# Editing a nanobody against a Ruminiclostridium cofactor biosynthesis domain protein

The target was a dinitrogenase iron-molybdenum cofactor biosynthesis domain-containing protein from Ruminiclostridium, possibly a single domain of it. The site spanned a strand, parts of two helices and the neighbouring loops.

Target sequence: MGQRVAVASSDGVNIDLHFARASSFYIYDINEDGFEYIENRKQRAANKHDEDGFAGTLKLIEDCRSIIVGQIGMGALSFVNKKGFRVFEAPYSVSEVLKKFVEKNILKEG

Starting binder, a 117-residue nanobody (VHH): QVQLAESGGGLVQPGGSLRLSCSASGGVSGILFMGWYRQAPGKQRELVASIVRSSVDITNYADSVKGRFTISRDNVEKRVYLEMNNLKPEDTAVYYCNAWEGITDYWGQGTQVTVSS

All structures and binding effects described here were predicted by computation, not measured in a laboratory. In each round, a script chose edits to the best design so far. Numbering runs sequentially along each chain and follows no antibody scheme.

## Round 1: G102L

Gly102, in the binder's CDR3 loop, only grazed the target's Tyr92. With G102L, predicted affinity was severely compromised. The complex could not be modelled reliably, so no contacts explained the loss, and the starting design stayed.

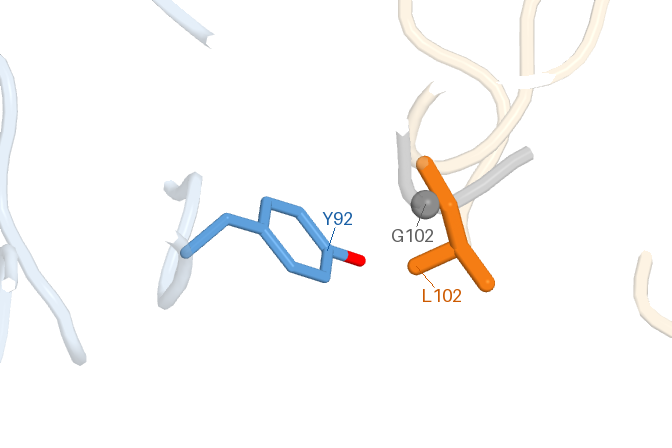
G102L beside the target's Tyr92, with the old side chain in gray, the new one in orange and the target in blue. Only one of the repeated predictions is pictured each time, with dashes for its possible hydrogen bonds; the description keeps to bonds found in a majority of the models.

## Round 2: L32K, R53Y, V56I

Leu32 in CDR1 rested against the target's Phe101, while Arg53 and Val56 in CDR2 brushed its Phe88 and Asn81, respectively. The sequence containing L32K, R53Y and V56I was predicted to bind more loosely and was dropped. No dependable binding arrangement emerged. A charge beside the nonpolar Phe101 may have been costly, but that edit was not tested alone.

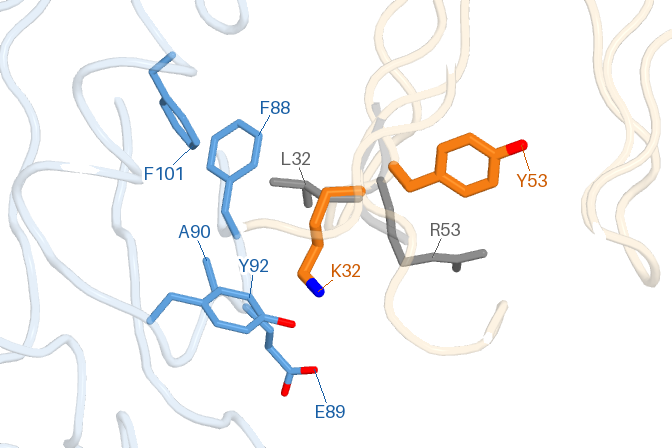
L32K and R53Y near the target's Phe88, Tyr92 and Phe101.

## Round 3: S54A

Ser54 in CDR2 lay against the target's Phe88 and hydrogen-bonded to the backbone of its Val87. Compared with the best design so far, S54A was predicted to enhance affinity, and it was carried forward.

Alanine kept the Phe88 contact and gave up the hydrogen bond. A hydroxyl must shed water to enter an interface, and this one's bond may not have repaid that cost. A plain methyl group probably suited the aromatic neighbour better.

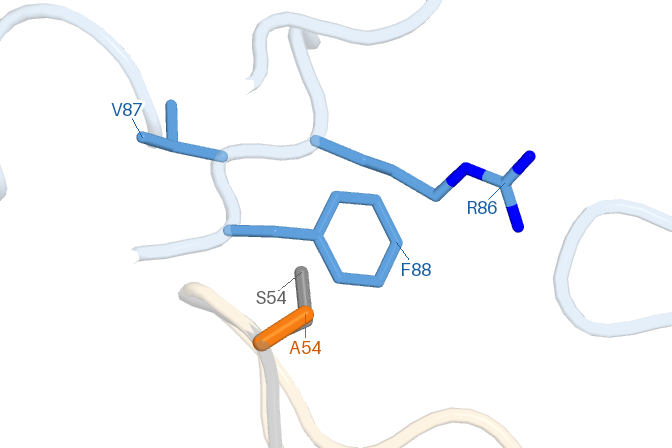
S54A beside the target's Arg86, Val87 and Phe88.

## Round 4: F33W, S55F, I58L, E101I

The binder's Phe33 contacted the target's Lys104 and Ile106. In CDR2, Ser55 touched the target's Leu77, Asn81 and Val87, bonding to the Val87 backbone through both its hydroxyl and its own backbone, and Ile58 covered the target's Arg86 and Phe88. Glu101 in CDR3 made a backbone hydrogen bond to the target's Tyr92. The computed binding outlook for F33W, S55F, I58L and E101I was strongly negative, and the set was discarded.

Trp33 retained only Ile106, Phe55 lost both Val87 bonds and Ile101 had no lasting contact, whereas Leu58 kept the same partners. Loosening CDR2 from the target's strand was one plausible cause.

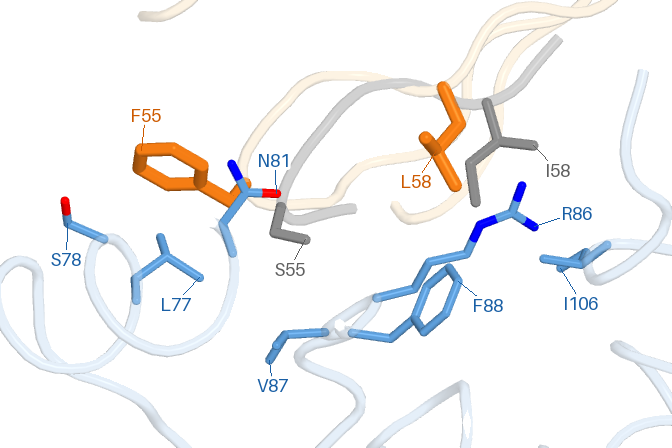
S55F and I58L among the target's Leu77, Asn81, Arg86, Val87 and Phe88.

## Round 5: T59H

Thr59 in CDR2 scarcely reached the target's last residue, Gly110. Predicted affinity with T59H was essentially unaltered, and the edit was not kept. Histidine stayed just as peripheral, which probably explained the tolerance. The binder's Asn60 gained a hydrogen bond to the Gly110 backbone without evident benefit.

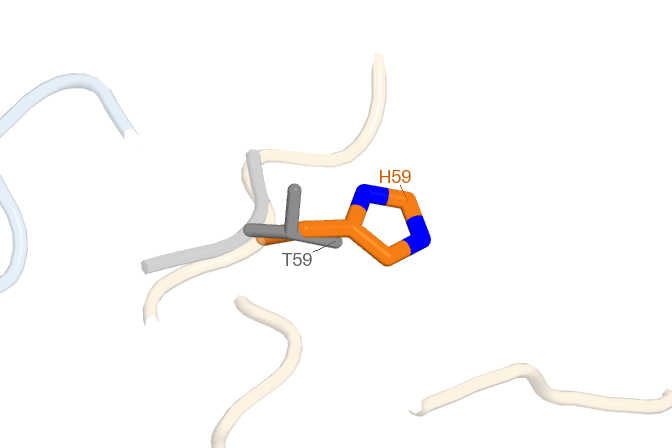
T59H, with no target residue near enough to be drawn.

## Round 6: G102F

The binder's Gly102 still made only glancing contact with the target's Tyr92. The sequence containing G102F was predicted to bind far more loosely and was set aside.

Phenylalanine did settle against Tyr92, and some contacts formed elsewhere. However, the binder's Glu101 lost its backbone bond to that tyrosine, and its Trp100 left the target's Lys104. The ring may have been accommodated at the expense of the surrounding CDR3.

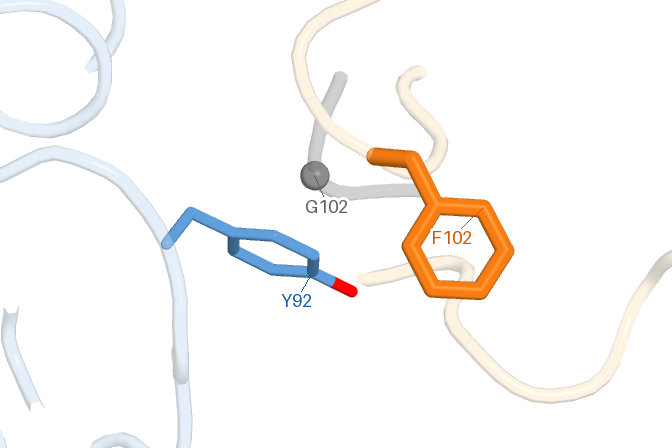
G102F next to the target's Tyr92.

## Round 7: F33L, R53K, S55G

On the binder, Phe33 leaned on the target's Lys104 and Ile106, Arg53 skimmed its Phe88, and Ser55 held its Val87 backbone. Together, F33L, R53K and S55G were predicted to reduce affinity relative to the best design so far, which stayed in place.

Leu33 kept both partners and added the target's Lys100, and Lys53 remained marginal. Gly55 lost the Val87 bonds. Glycine has no hydroxyl and makes a loop more flexible, so it may have weakened the pairing with the strand.

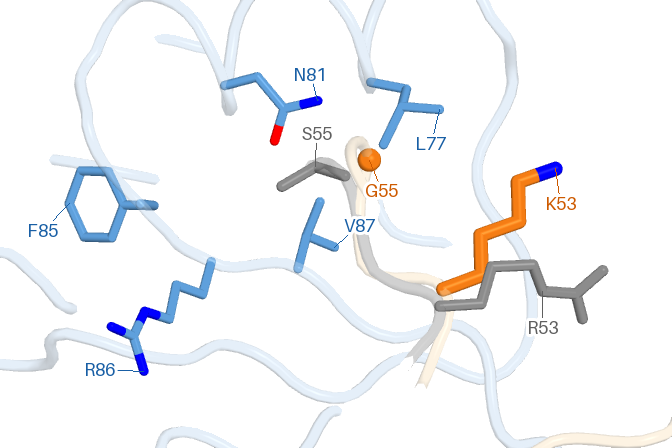
S55G and R53K near the target's Leu77, Asn81 and Val87.

## Round 8: F33M, V52I, W100P

The binder's Phe33 met the target's Lys104 and Ile106, and Val52 in CDR2 met Phe88 and Ile106. Trp100 in CDR3 lay across the target's Lys100, Phe101 and Lys104. The modelled outlook for F33M, V52I and W100P was very poor, and none was retained.

No trustworthy complex was obtained. Proline cannot cover a helix surface as tryptophan does, and it restricts the backbone, making W100P a likely but unproven cause.

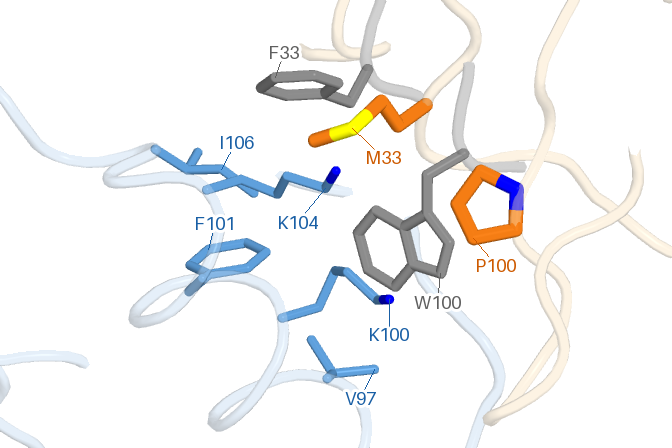
W100P and F33M by the target's Val97, Lys100, Phe101, Lys104 and Ile106.

## Round 9: S55N, V56R, I58L, E101P

In CDR2, Ser55 bonded to the target's Val87, Val56 grazed its Asn81, and Ile58 sat on its Arg86 and Phe88. The binder's Glu101 had its backbone bond to the target's Tyr92. With S55N, V56R, I58L and E101P, predicted affinity improved, and all four were carried forward.

Asn55 preserved the Val87 bonds and added hydrogen bonds to the target's Asn81 and Phe85 backbone, plausibly because its amide reaches farther than a hydroxyl and has separate donor and acceptor groups. Arg56 made a backbone bond to the target's Arg86, and Leu58 extended to its Ile106. Pro101 kept the Tyr92 bond and may have stiffened CDR3. Elsewhere, the binder's Leu32 gained the target's Ala90 and Tyr92, while Trp100 gave up some helix contacts. No single edit could be credited.

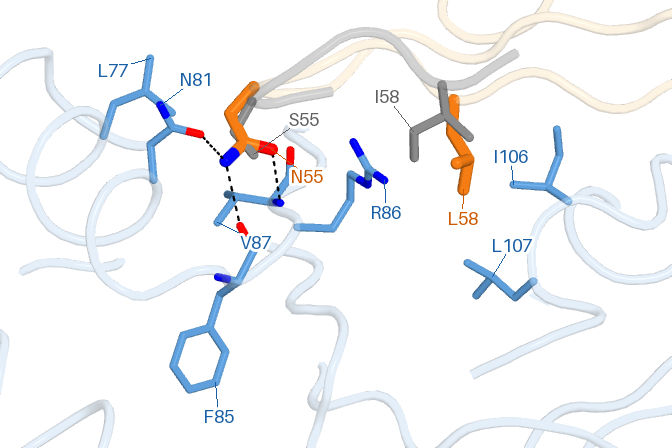
S55N and I58L with the target's Asn81, Phe85, Arg86, Val87 and Ile106.

## Round 10: L32R, R53D, N55S, D57W

The binder's Leu32 rested on the target's Ala90 and Tyr92, and Asn55 held its hydrogen-bond network. Arg53 and Asp57 in CDR2 lightly touched the target's Phe88 and Arg86, respectively. The sequence containing L32R, R53D, N55S and D57W was expected to bind much more loosely and was rejected.

Arg32 traded packing for a salt bridge with the target's Glu89. Ser55 bonded to the target's Asn81 and Val87 but no longer to Phe85, and Asp53 and Trp57 offered little contact. The salt bridge apparently could not offset the combined losses.

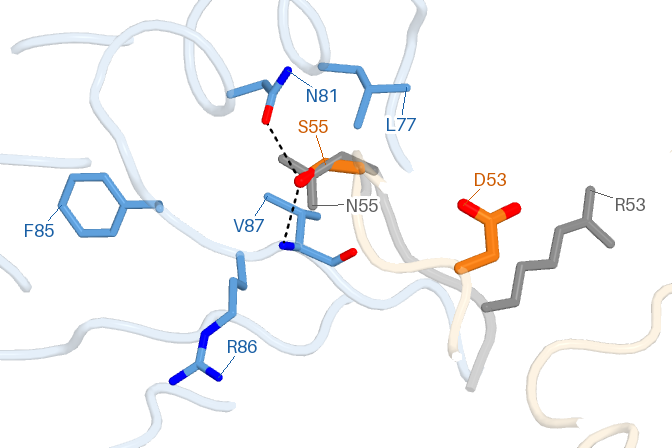
N55S and R53D near the target's Asn81, Phe85 and Val87.

## Round 11: F33L, R56D, L58I, G102F

The binder's Phe33 contacted the target's Lys100, Phe101 and Lys104. In CDR2, Arg56 bonded to the target's Arg86, and Leu58 covered its Arg86, Phe88 and Ile106, while Gly102 in CDR3 brushed Tyr92. F33L, R56D, L58I and G102F were predicted to reduce affinity sharply against the best design so far and were dropped. Without a reliable model of the complex, the cause stayed unresolved.

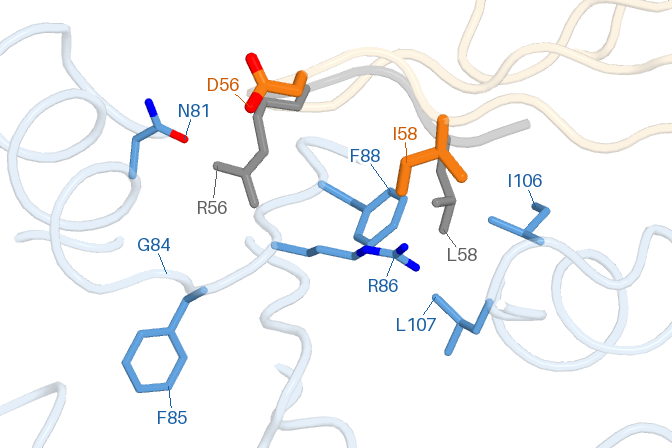
L58I and R56D beside the target's Asn81, Arg86, Phe88 and Ile106.

## Round 12: G30K, G102L, I103W

The binder's Gly30 and Ile103 had no persistent target contact, and its Gly102 just reached the target's Tyr92. The predicted binding outlook for G30K, G102L and I103W was strongly negative, so the set was not adopted.

Lys30 only grazed Tyr92, Leu102 found no stable partner, and Trp103 skimmed the target's Glu96 and Lys100. The larger side chains seemed to add bulk without making a close fit in this design.

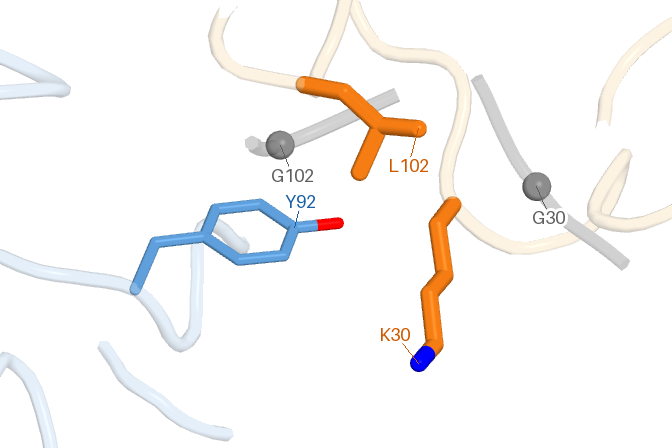
G30K and G102L around the target's Tyr92.

## Round 13: R53K, A54I, R56G

In CDR2, Arg53 hardly touched the target's Phe88, Ala54 fitted against its Arg86 and Phe88, and Arg56 made the backbone bond to Arg86. Computed affinity with R53K, A54I and R56G was heavily compromised, and the edits were discarded.

Lys53 stayed peripheral, Ile54 kept only Phe88, and Gly56 lost contact. A branched side chain and a flexible glycine on either side of the binder's Asn55 may have disturbed the loop's fit along the strand.

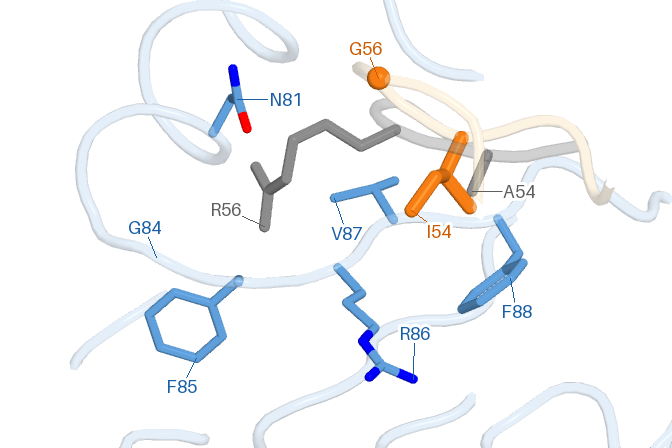
A54I and R56G by the target's Asn81, Arg86, Val87 and Phe88.

## Round 14: G102L

The binder's Gly102, now following a proline, remained at the fringe of the target's Tyr92. The sequence containing G102L was predicted to bind far more loosely and was not kept.

Leucine lay against Tyr92, while the binder's Leu32 moved from the target's Ala90 and Tyr92 to its Phe101. These exchanges did not clearly explain so large a loss.

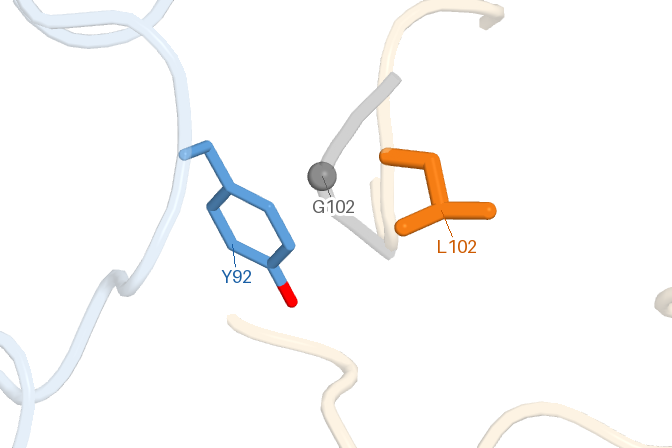
G102L alongside the target's Tyr92.

## Round 15: F33R, P101A, D105E

The binder's Phe33 sat against the target's Lys100, Phe101 and Lys104. In CDR3, Pro101 had a backbone bond to the target's Tyr92, and Asp105 formed a salt bridge with its Lys100, close to its like-charged Glu103. Compared with the best design so far, F33R, P101A and D105E were predicted to reduce affinity greatly and were rejected.

The binder could not be placed with confidence. Repulsion between Arg33 and the two target lysines was a reasonable suspect, though the edits were not separated.

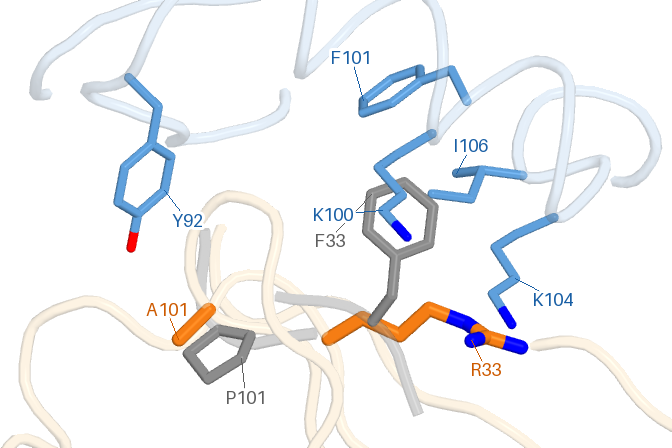
F33R and P101A near the target's Tyr92, Lys100, Phe101 and Lys104.

## Round 16: R56E, W100I, G102F

Arg56 in CDR2 bonded to the target's Arg86. In CDR3, Trp100 covered the target's Glu96, Val97 and Lys100, and Gly102 grazed its Tyr92. The modelled outlook for R56E, W100I and G102F was very unfavorable, and they were dropped.

The binder shifted on the target. Glu56 bonded to the target's Asn81 instead, Ile100 touched its Lys100 and Lys104, and Phe102 met Tyr92. Losing the broad tryptophan ring may have helped unseat CDR3.

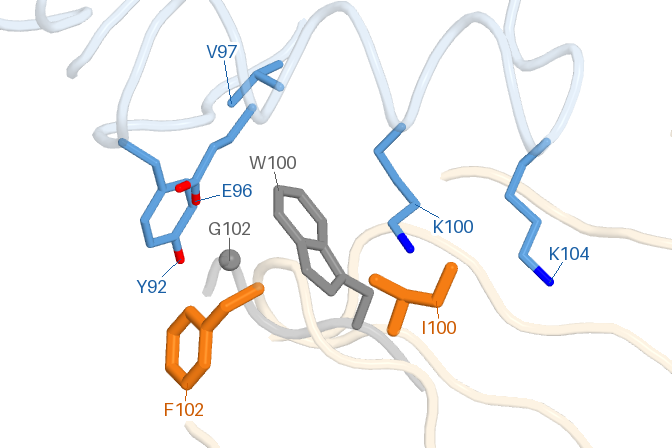
W100I and G102F among the target's Tyr92, Glu96, Val97, Lys100 and Lys104.

## Round 17: F33W, A54V, R56D

The binder's Phe33 lay on the target's Lys100, Phe101 and Lys104. In CDR2, Ala54 touched the target's Arg86 and Phe88, and Arg56 bonded to Arg86. Predicted affinity with F33W, A54V and R56D fell steeply, and the design was set aside.

Again the binder moved. Trp33 met the target's Lys104 and Ile106, Val54 kept both partners, and Asp56 lost the Arg86 bond. Extra bulk at two already occupied spots may have forced the shift.

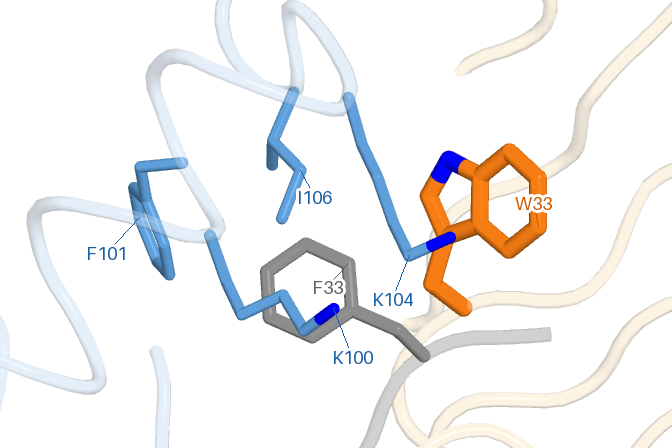
F33W beside the target's Lys100, Phe101, Lys104 and Ile106.

## Round 18: I31S, G102L, I103W

The binder's Ile31 and Ile103 lacked stable target contacts, and its Gly102 only brushed the target's Tyr92. The sequence containing I31S, G102L and I103W was predicted to bind more tightly and became the best design so far.

Leu102 nestled against the target's Ala90, Pro91 and Tyr92, a largely nonpolar patch suited to leucine, and Trp103 joined it on Tyr92. The binder's Trp100 regained the target's Phe101 and Lys104, while Leu32 in CDR1 left the patch.

Ser31 made no lasting contact, yet this design differed from that of round 12 only in carrying I31S in place of G30K. CDR1 therefore seemed to influence whether the enlarged CDR3 could fit, perhaps through loop shape.

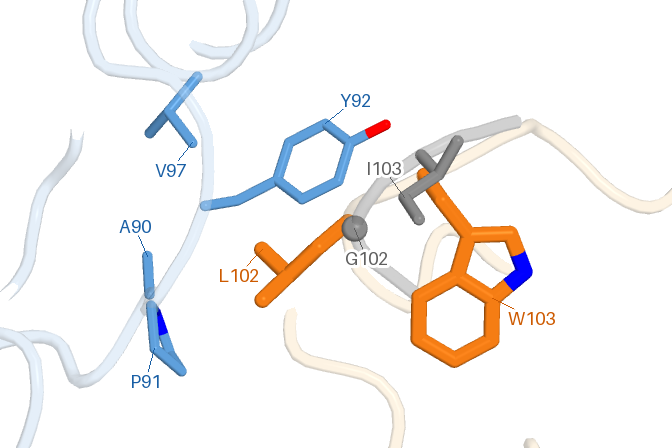
G102L and I103W with the target's Ala90, Pro91, Tyr92 and Val97.

## Round 19: N55V, L58K, L102I

In CDR2, Asn55 hydrogen-bonded to the target's Asn81, Phe85 and Val87, and Leu58 rested on its Phe88. Leu102 in CDR3 covered the target's Ala90, Pro91 and Tyr92. N55V, L58K and L102I were predicted to reduce affinity far below that of the best design so far and were discarded.

The binder changed position, Val55 and Lys58 disengaged, and Ile102 missed Pro91. Removing the amide and replacing a nonpolar contact with a charge probably released CDR2, whose Val52 and Ala54 also left Phe88.

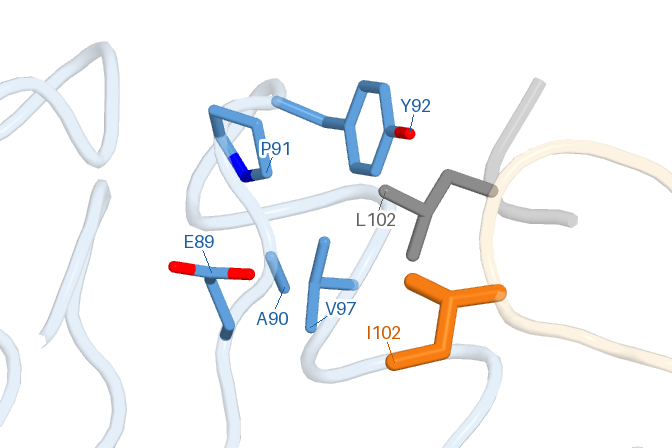
L102I near the target's Ala90, Pro91 and Tyr92.

## The design with I31S, S54A, S55N, V56R, I58L, E101P, G102L and I103W

The best design overall came from round 18 and included the edits of rounds 3 and 9. It was predicted to bind far better than the start, with a confidently modelled interface.

Final sequence: QVQLAESGGGLVQPGGSLRLSCSASGGVSGSLFMGWYRQAPGKQRELVASIVRANRDLTNYADSVKGRFTISRDNVEKRVYLEMNNLKPEDTAVYYCNAWPLWTDYWGQGTQVTVSS

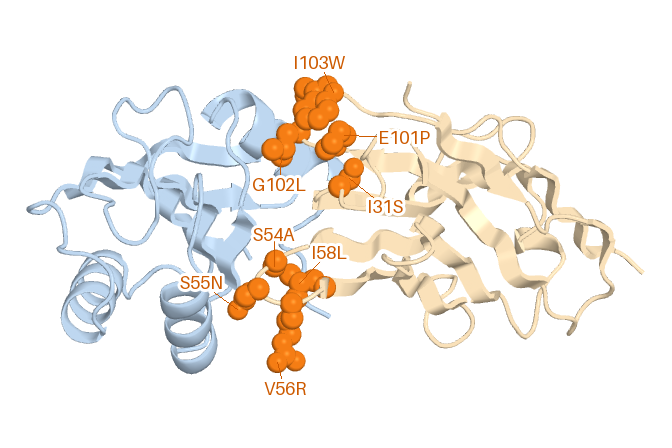
The whole final complex, with the target in pale blue, the binder in pale orange and side chains that differ from the start as orange spheres.

## What the predictions favored

Along the target's strand, the predictions favored a compact hydrogen-bonding residue at binder position 55, with asparagine reaching Asn81 and the Phe85 and Val87 backbones. Around it, they favored modest nonpolar side chains against the target's Phe88: the binder's Val52, Ala54 and Leu58. Only S54A showed its benefit as a lone edit.

Against the helix bearing the target's Lys100 and Lys104, the favored binders kept aromatic Phe33 and Trp100, with Tyr37, Asn98 and Asp105 as polar partners for the lysines. On the target loop from Ala90 to Tyr92, the binder's Leu102 and Trp103 were favored only together with Ser31, and every other enlargement of position 102 fared much worse.

The changes to avoid, inferred from combined edits, were larger side chains at binder position 54, loss of hydrogen bonding at 55, positive charge at 32, 33 or 58, and replacement of Trp100.